The target is bacterial thioredoxin.

Target sequence: MAVTNVTDADFANETNEGLVLADLGAPWCGPCKMIAPVLEELDAEMSGKAKIVKLDVDQNPETAQEYGVMSIPTLLFFKDGELVDKKVGFKSREELAETLNQHQ

Starting nanobody, numbered sequentially along the chain: QWQLVESGGGLVQAGGSLRLSCTASGFTFSDYDNGWYRQTAGNEREWVAFIYRDGATFYADSVKGRFTISRDNAKNTVYLQMNSLKPEDTAVYYCATSDPSRGFRFSWGQGTPVTVSS

Modelled complex:
């Protein structure tokens, strides 16, 4: 599996270095299911350039709370531990790749 | 307390149309993300359509082009317009509102049954 599942406990460690895209969602969420294959494809494309992680907000509520997430999926973009962008809802692979390249 | 009441279900022939309504009380729909799910006996609820608080809409592949979700903020009501209905659309349809304070778990209505005959 290329996209790594993370938890409230390890979220900071998993997002604190390099370029990281964090997908905050839930397994029962329809649009979250739509974006899942997009993120697997993106992870393969961005190997060595960016890391993609996934957090289940139903099982890990603290991270969504910390970042003021009100809708899912929410995609948080980190550069060396700093939140640099935020996108809500389904986004295309092209848009997500452009966003990651923008923050290299 | 949050309440969601669905209406508009019934029996319709294949190729027909039906409009489902969901009216909320105790909260304002436009402050939250809302959706429609459906369920057949012995199966998990299947996502149908979703409308975000900013108005963006998304649909499951099985209904895209046939179903339209919309919201009337003045009436605190979400709709599902179902066109070109097929027998496989037969299910109990549930209105849902995502509640961020409960880990984004849905608040659900009681469901409204839809039967599409061939």
């Amino acid at each position: 599996m290329a996209v790594t599942n993370v938890t409230d406990a390890d979220f900071a460690n998993e997002t604190n270095e390099g370029l990281v895209l964090a997908d905050l969602g839930a397994p029962w969420c329809g649009p979250c299911k739509m974006i899942a294959p997009v993120l697997e494809e993106l992870d393969a494309e961005m190997s060595g350039k960016a890391k993609i992680v996934k957090l289940d907000v139903d099982q890990n509520p603290e991270t969504a709370q910390e970042y003021g997430v009100m809708s899912i999926p929410t995609l948080l973009f980190f550069k060396d531990g700093e939140l640099v962008d935020k996108k809500v809802g389904f986004k295309s692979r092209e848009e997500l790749a452009e966003t990651l390249n923008q923050h290299q | 307390q949050w309440q969601l009441v669905e209406s508009g279900g019934g029996l319709v022939q294949a190729g027909g149309s039906l409009r489902l309504s969901c009216t909320a009380s105790g909260f304002t729909f436009s402050d939250y993300d809302n959706g429609w799910y459906r369920q057949t006996a012995g199966n998990e609820r299947e996502w149908v359509a979703f409308i975000y608080r900013d108005g963006a809409t998304f649909y499951a592949d099985s209904v895209k082009g046939r179903f339209t979700i919309s919201r009337d903020n003045a009436k605190n009501t979400v709709y599902l317009q179902m066109n070109s209905l097929k027998p496989e659309d037969t299910a109990v349809y549930y209105c849902a509102t995502s509640d961020p304070s409960r880990g984004f778990r849905f608040s659900w209505g009681q469901g409204t049954p839809v039967t599409v005959s061939s």

Every structure and binding outcome described here is a computational prediction, and none is measured.

## Mutant 1: F58Y and G103Y

Problem: What happens when the binder receives two tyrosines, F58Y in CDR2 and G103Y in CDR3?

Solution: Predicted binding is essentially unchanged, so the starting design remains the running best. Either ring at position 58 rests against target F90. G103 only grazes target W28, V57 and D58, whereas Y103 lies against P61. The two substitutions could be neutral or could offset each other.

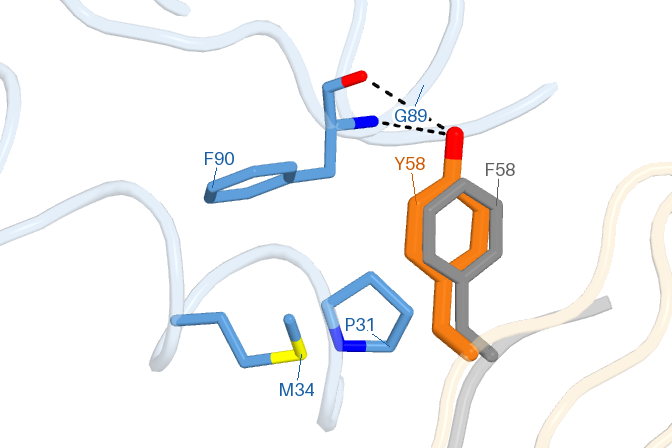
F58Y beside target P31, M34, G89 and F90, with the old side chain in gray, the new one in orange and target residues in blue. Here and below, any dashes link polar atoms that lie close in one sampled model; the text follows the consensus of the predictions, so the two can differ.

## Mutant 2: F106V

Problem: How does the binder respond to F106V, which replaces a CDR3 ring with a small branched side chain?

Solution: Computed binding goes up, and this mutant becomes the running best. Valine keeps the contact with target W28. Binder S98 now also meets W28 and binder F58 reaches target P31, although binder R105 loses its salt bridge to target D58. The smaller residue may let its neighbors settle around the bulky tryptophan.

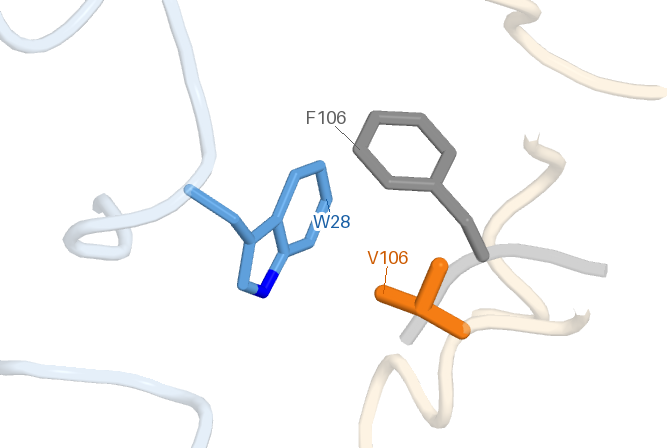
F106V next to target W28.

## Mutant 3: R53M

Problem: What is the effect of removing a positive charge from CDR2 with R53M?

Solution: The substitution is predicted to be tolerated, but it is not carried forward. R53 lies against target M70 and hydrogen-bonds to its backbone and to target S71. Methionine keeps only the packing, while binder F50 gains contact with target W28. The hydrogen bonds appear dispensable when a long side chain still covers M70.

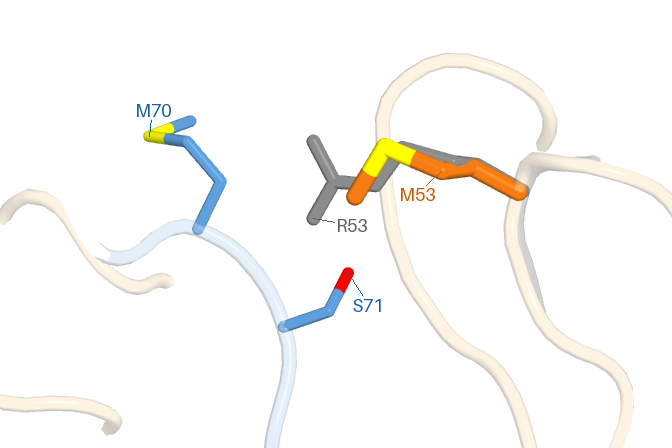
R53M with target M70 and S71.

## Mutant 4: F58Y

Problem: What does the CDR2 substitution F58Y do on its own?

Solution: Predicted affinity increases, and Y58 joins V106 in the running best. Both rings touch target P31, M34 and F90, but binder F50 gains contacts with target W28 and C29, suggesting a subtle change in seating. G103Y may have masked this benefit in mutant 1, though that design also lacked V106.

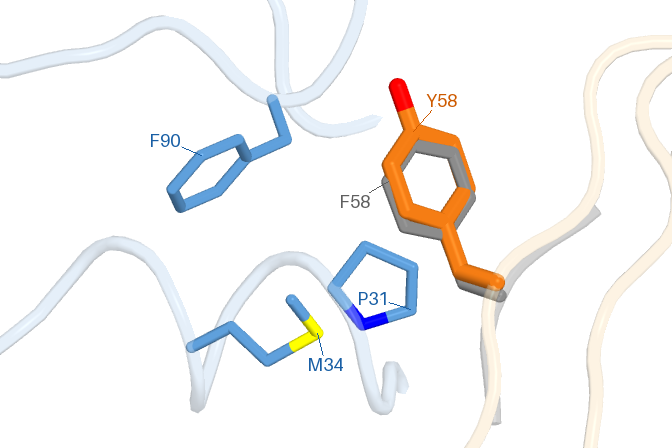
F58Y among target P31, M34 and F90.

## Mutant 5: D31N

Problem: Does it matter if D31N turns a CDR1 acid into a neutral amide?

Solution: Computed binding stays level, and the running best keeps D31. Neither residue makes a lasting contact with the target, which probably explains why the charge matters little.

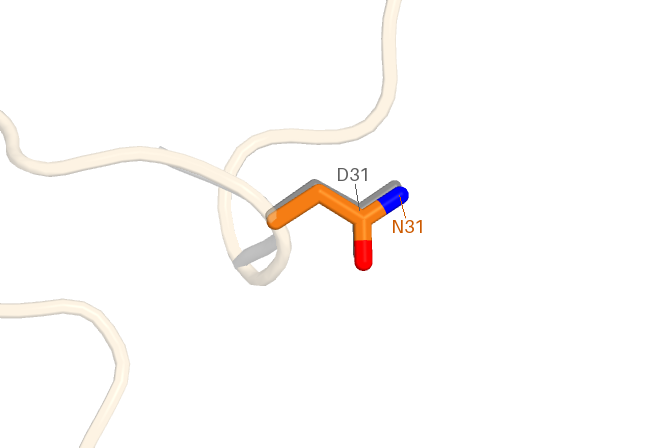
D31N, with no target residue near enough to draw.

## Mutant 6: F29I

Problem: What follows when F29I trades an aromatic side chain for an aliphatic one in CDR1?

Solution: Predicted affinity is about the same, so the substitution is set aside. Both residues are hydrophobic, and neither consistently touches thioredoxin.

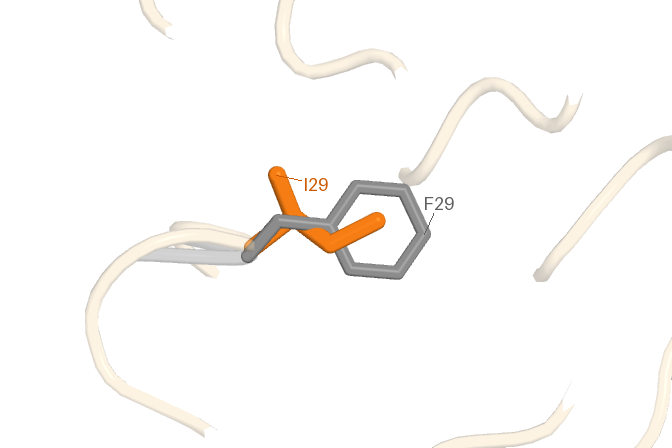
F29I, with no target residue in drawing range.

## Mutant 7: G103L

Problem: How does the design fare when G103L adds a hydrophobic side chain to CDR3?

Solution: This mutant is predicted to bind more weakly and is dropped. Glycine only brushes target V57, D58 and P61. Leucine sits against P61, but binder Y37 and F50 lose their packing against target W28, and F50 also leaves target C29. The added bulk seems to make one contact at the expense of the fit elsewhere.

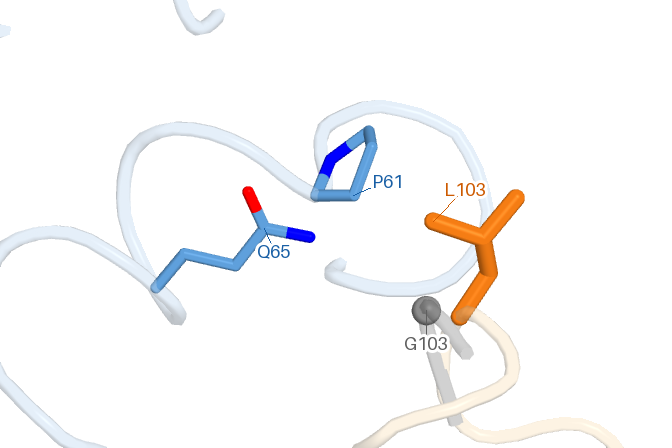
G103L near target P61 and Q65.

## Mutant 8: R53A and P100I

Problem: What results from combining R53A in CDR2 with P100I in CDR3?

Solution: Predicted binding is greatly reduced, and neither substitution is kept. Alanine loses the arginine's contacts with target M70 and S71, while isoleucine, like proline, touches M70. Binder F104 gains target A64, and binder F50 loses target C29. Uncovering M70 or removing proline's restraint on the loop could be responsible, but this pair cannot separate the two.

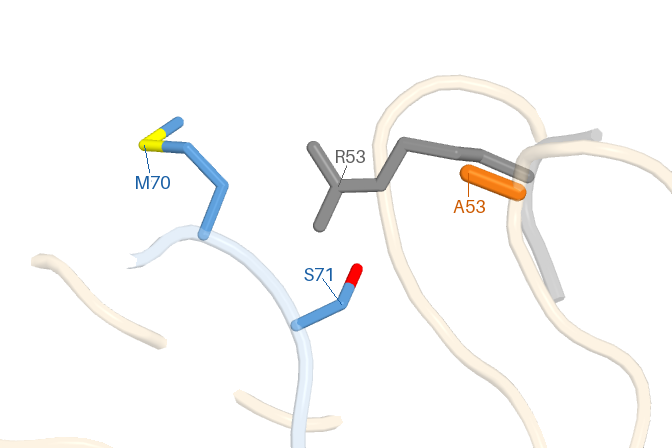
R53A beside target M70 and S71.

## Mutant 9: G103P

Problem: What if G103P puts a rigid proline in place of the flexible CDR3 glycine?

Solution: Computed binding goes down, so G103 stays. Glycine's light touches on target V57, D58 and P61 give way to no stable contact, although binder D33 gains packing against target S71. Together with G103L, this suggests that the loop benefits from glycine's small size or backbone freedom.

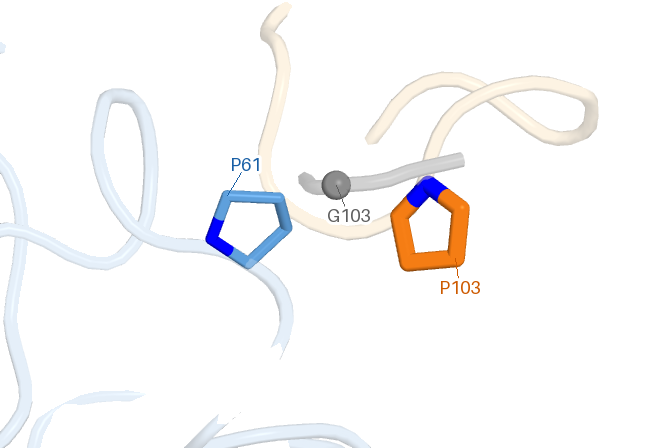
G103P near target P61.

## Mutant 10: P100L and V106Y

Problem: How do two larger CDR3 residues, from P100L and V106Y, affect the design?

Solution: The pair is predicted to be severely damaging, and the running best stands. L100 keeps the contact with target M70 and adds S71, while Y106 still meets target W28. However, binder Y37 and F50 no longer pack against W28, and F50 loses target C29. Crowding by a ring at 106 would agree with mutant 2, but losing P100 may also contribute.

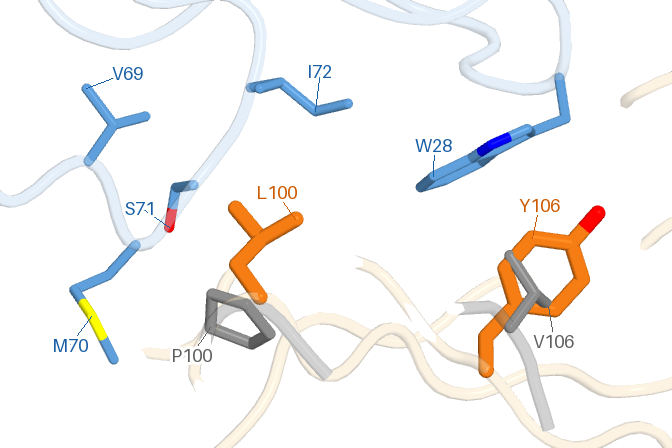
P100L and V106Y with target W28, V69, M70, S71 and I72.

## Mutant 11: N34M

Problem: What does N34M, a polar-to-hydrophobic substitution in the binder's CDR1, do?

Solution: Predicted binding is improved, making this the running best. Neither side chain has a steady contact with the target, and binder F104 loses its contact with target S71. The contacts do not explain the gain.

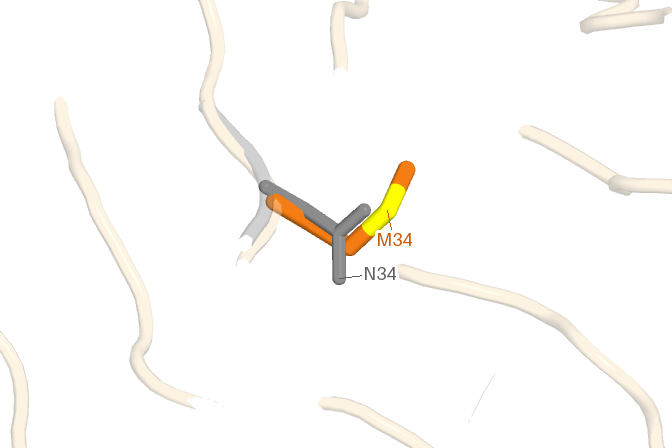
Binder N34M, with no target residue close enough to show.

## Mutant 12: D31N

Problem: With methionine now at binder position 34, how does D31N in the same loop fare?

Solution: Predicted binding is again unchanged, and D31 is retained. As before, neither aspartate nor asparagine reliably reaches the target.

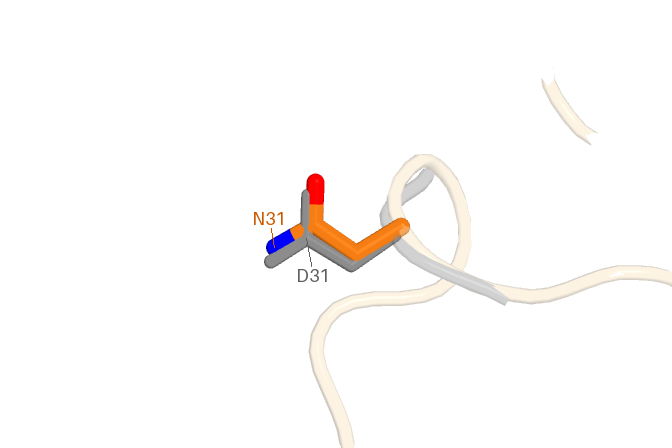
D31N, without any target residue near enough to include.

## Mutant 13: S98A

Problem: What is the consequence of deleting a CDR3 hydroxyl with S98A?

Solution: Computed binding holds steady, and the running best keeps serine. Both residues lie against target W28, so this contact apparently does not depend on the hydroxyl.

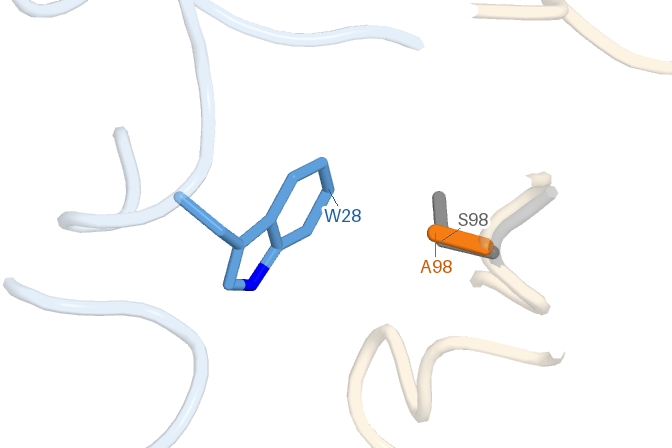
S98A against target W28.

## Mutant 14: R53G

Problem: What happens when R53G removes this CDR2 side chain entirely?

Solution: Predicted affinity decreases, and R53 stays. Glycine loses the packing against target M70 and the hydrogen bonds to M70 and S71. Since methionine is tolerated without those bonds, lost packing is the likelier cause, perhaps along with a looser loop.

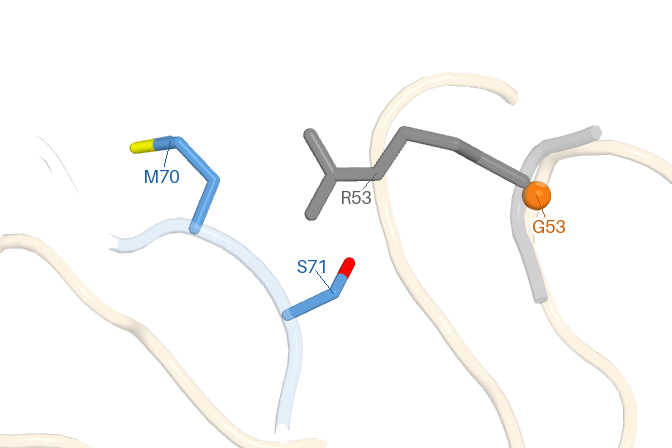
R53G alongside target M70 and S71.

## Mutant 15: D33S and Y52H

Problem: How does the binder respond to D33S in CDR1 together with Y52H in CDR2?

Solution: Computed binding goes down sharply, and both are discarded. In the running best, D33 hydrogen-bonds to target S71, while Y52 touches target P31, S71, I72 and G89 and hydrogen-bonds to the I72 backbone. The mutant cannot be placed reliably on the target, so its contacts are unknown. Shorter side chains may fail to reach these partners, but neither substitution can be blamed individually.

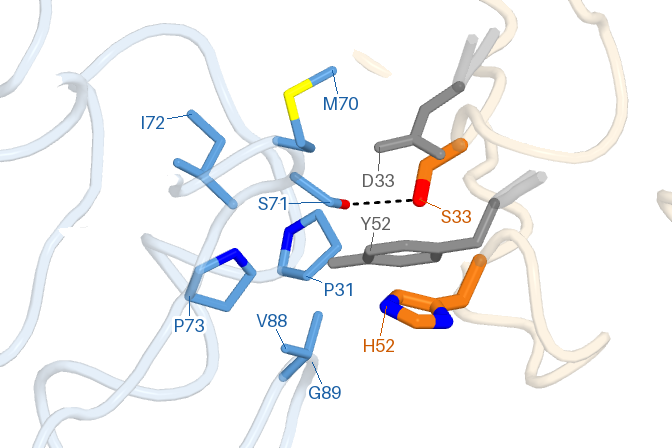
Y52H and D33S with target P31, M70, S71, I72, P73, V88 and G89.

## Mutant 16: F50L and A56T

Problem: What comes of pairing F50L and A56T within CDR2?

Solution: The mutant is predicted to bind more tightly and becomes the running best. Leucine preserves the contact with target P31, and position 56 has no steady contact before or after. Binder Y52 gains target V88, and Y58 forms a hydrogen bond to the target F90 backbone while losing target M34. Binder R53 loses its bond to target S71. CDR2 may shift toward V88 and F90, though neither substitution can be credited alone.

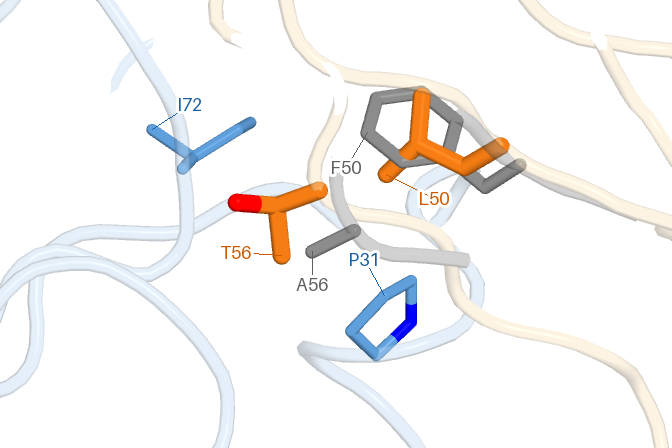
F50L and A56T with target P31 and I72.

## The overall best design

Mutant 16 is the overall best. It carries N34M, F50L, A56T, F58Y and F106V, and is predicted to bind far more tightly than the starting nanobody, with a confidently modelled interface.

Final sequence: QWQLVESGGGLVQAGGSLRLSCTASGFTFSDYDMGWYRQTAGNEREWVALIYRDGTTYYADSVKGRFTISRDNAKNTVYLQMNSLKPEDTAVYYCATSDPSRGFRVSWGQGTPVTVSS

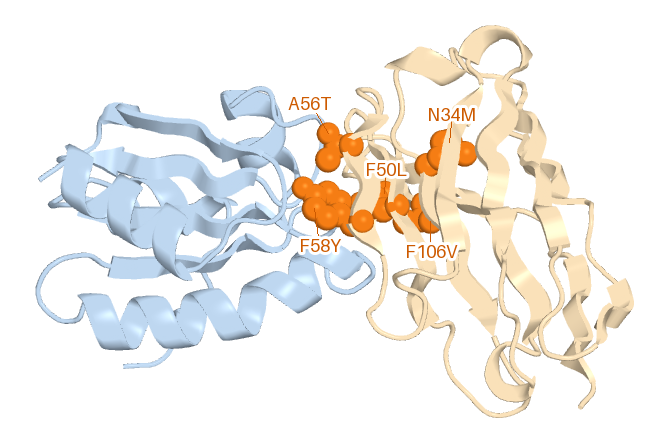
The final complex, with the target in pale blue, the binder in pale orange and side chains that differ from the start as orange spheres.

## What this target wants

Around target W28, the predictions favor compact binder residues: valine at 106, and serine or alanine at 98. Against target M70, they favor a long side chain at 53, either arginine or methionine. Near target P31 and F90, they favor tyrosine at 58, and leucine at 50 when paired with threonine at 56. Methionine at binder position 34 is also favored, despite having no steady target contact.

Binder aromatics carry much of the remaining modelled interface. Y37 and Y52 hydrogen-bond to the target backbone, W47 covers target G30, P31 and M34, and F104 lies among target W28, V57, V69, M70 and I72. Y37, W47 and F104 are never varied, so their importance is inferred from contacts alone.

The predictions argue against leucine or proline at 103, glycine at 53 and a return to phenylalanine at 106. They also favor keeping D33, Y52 and P100, although the large losses involving these residues all come from paired substitutions.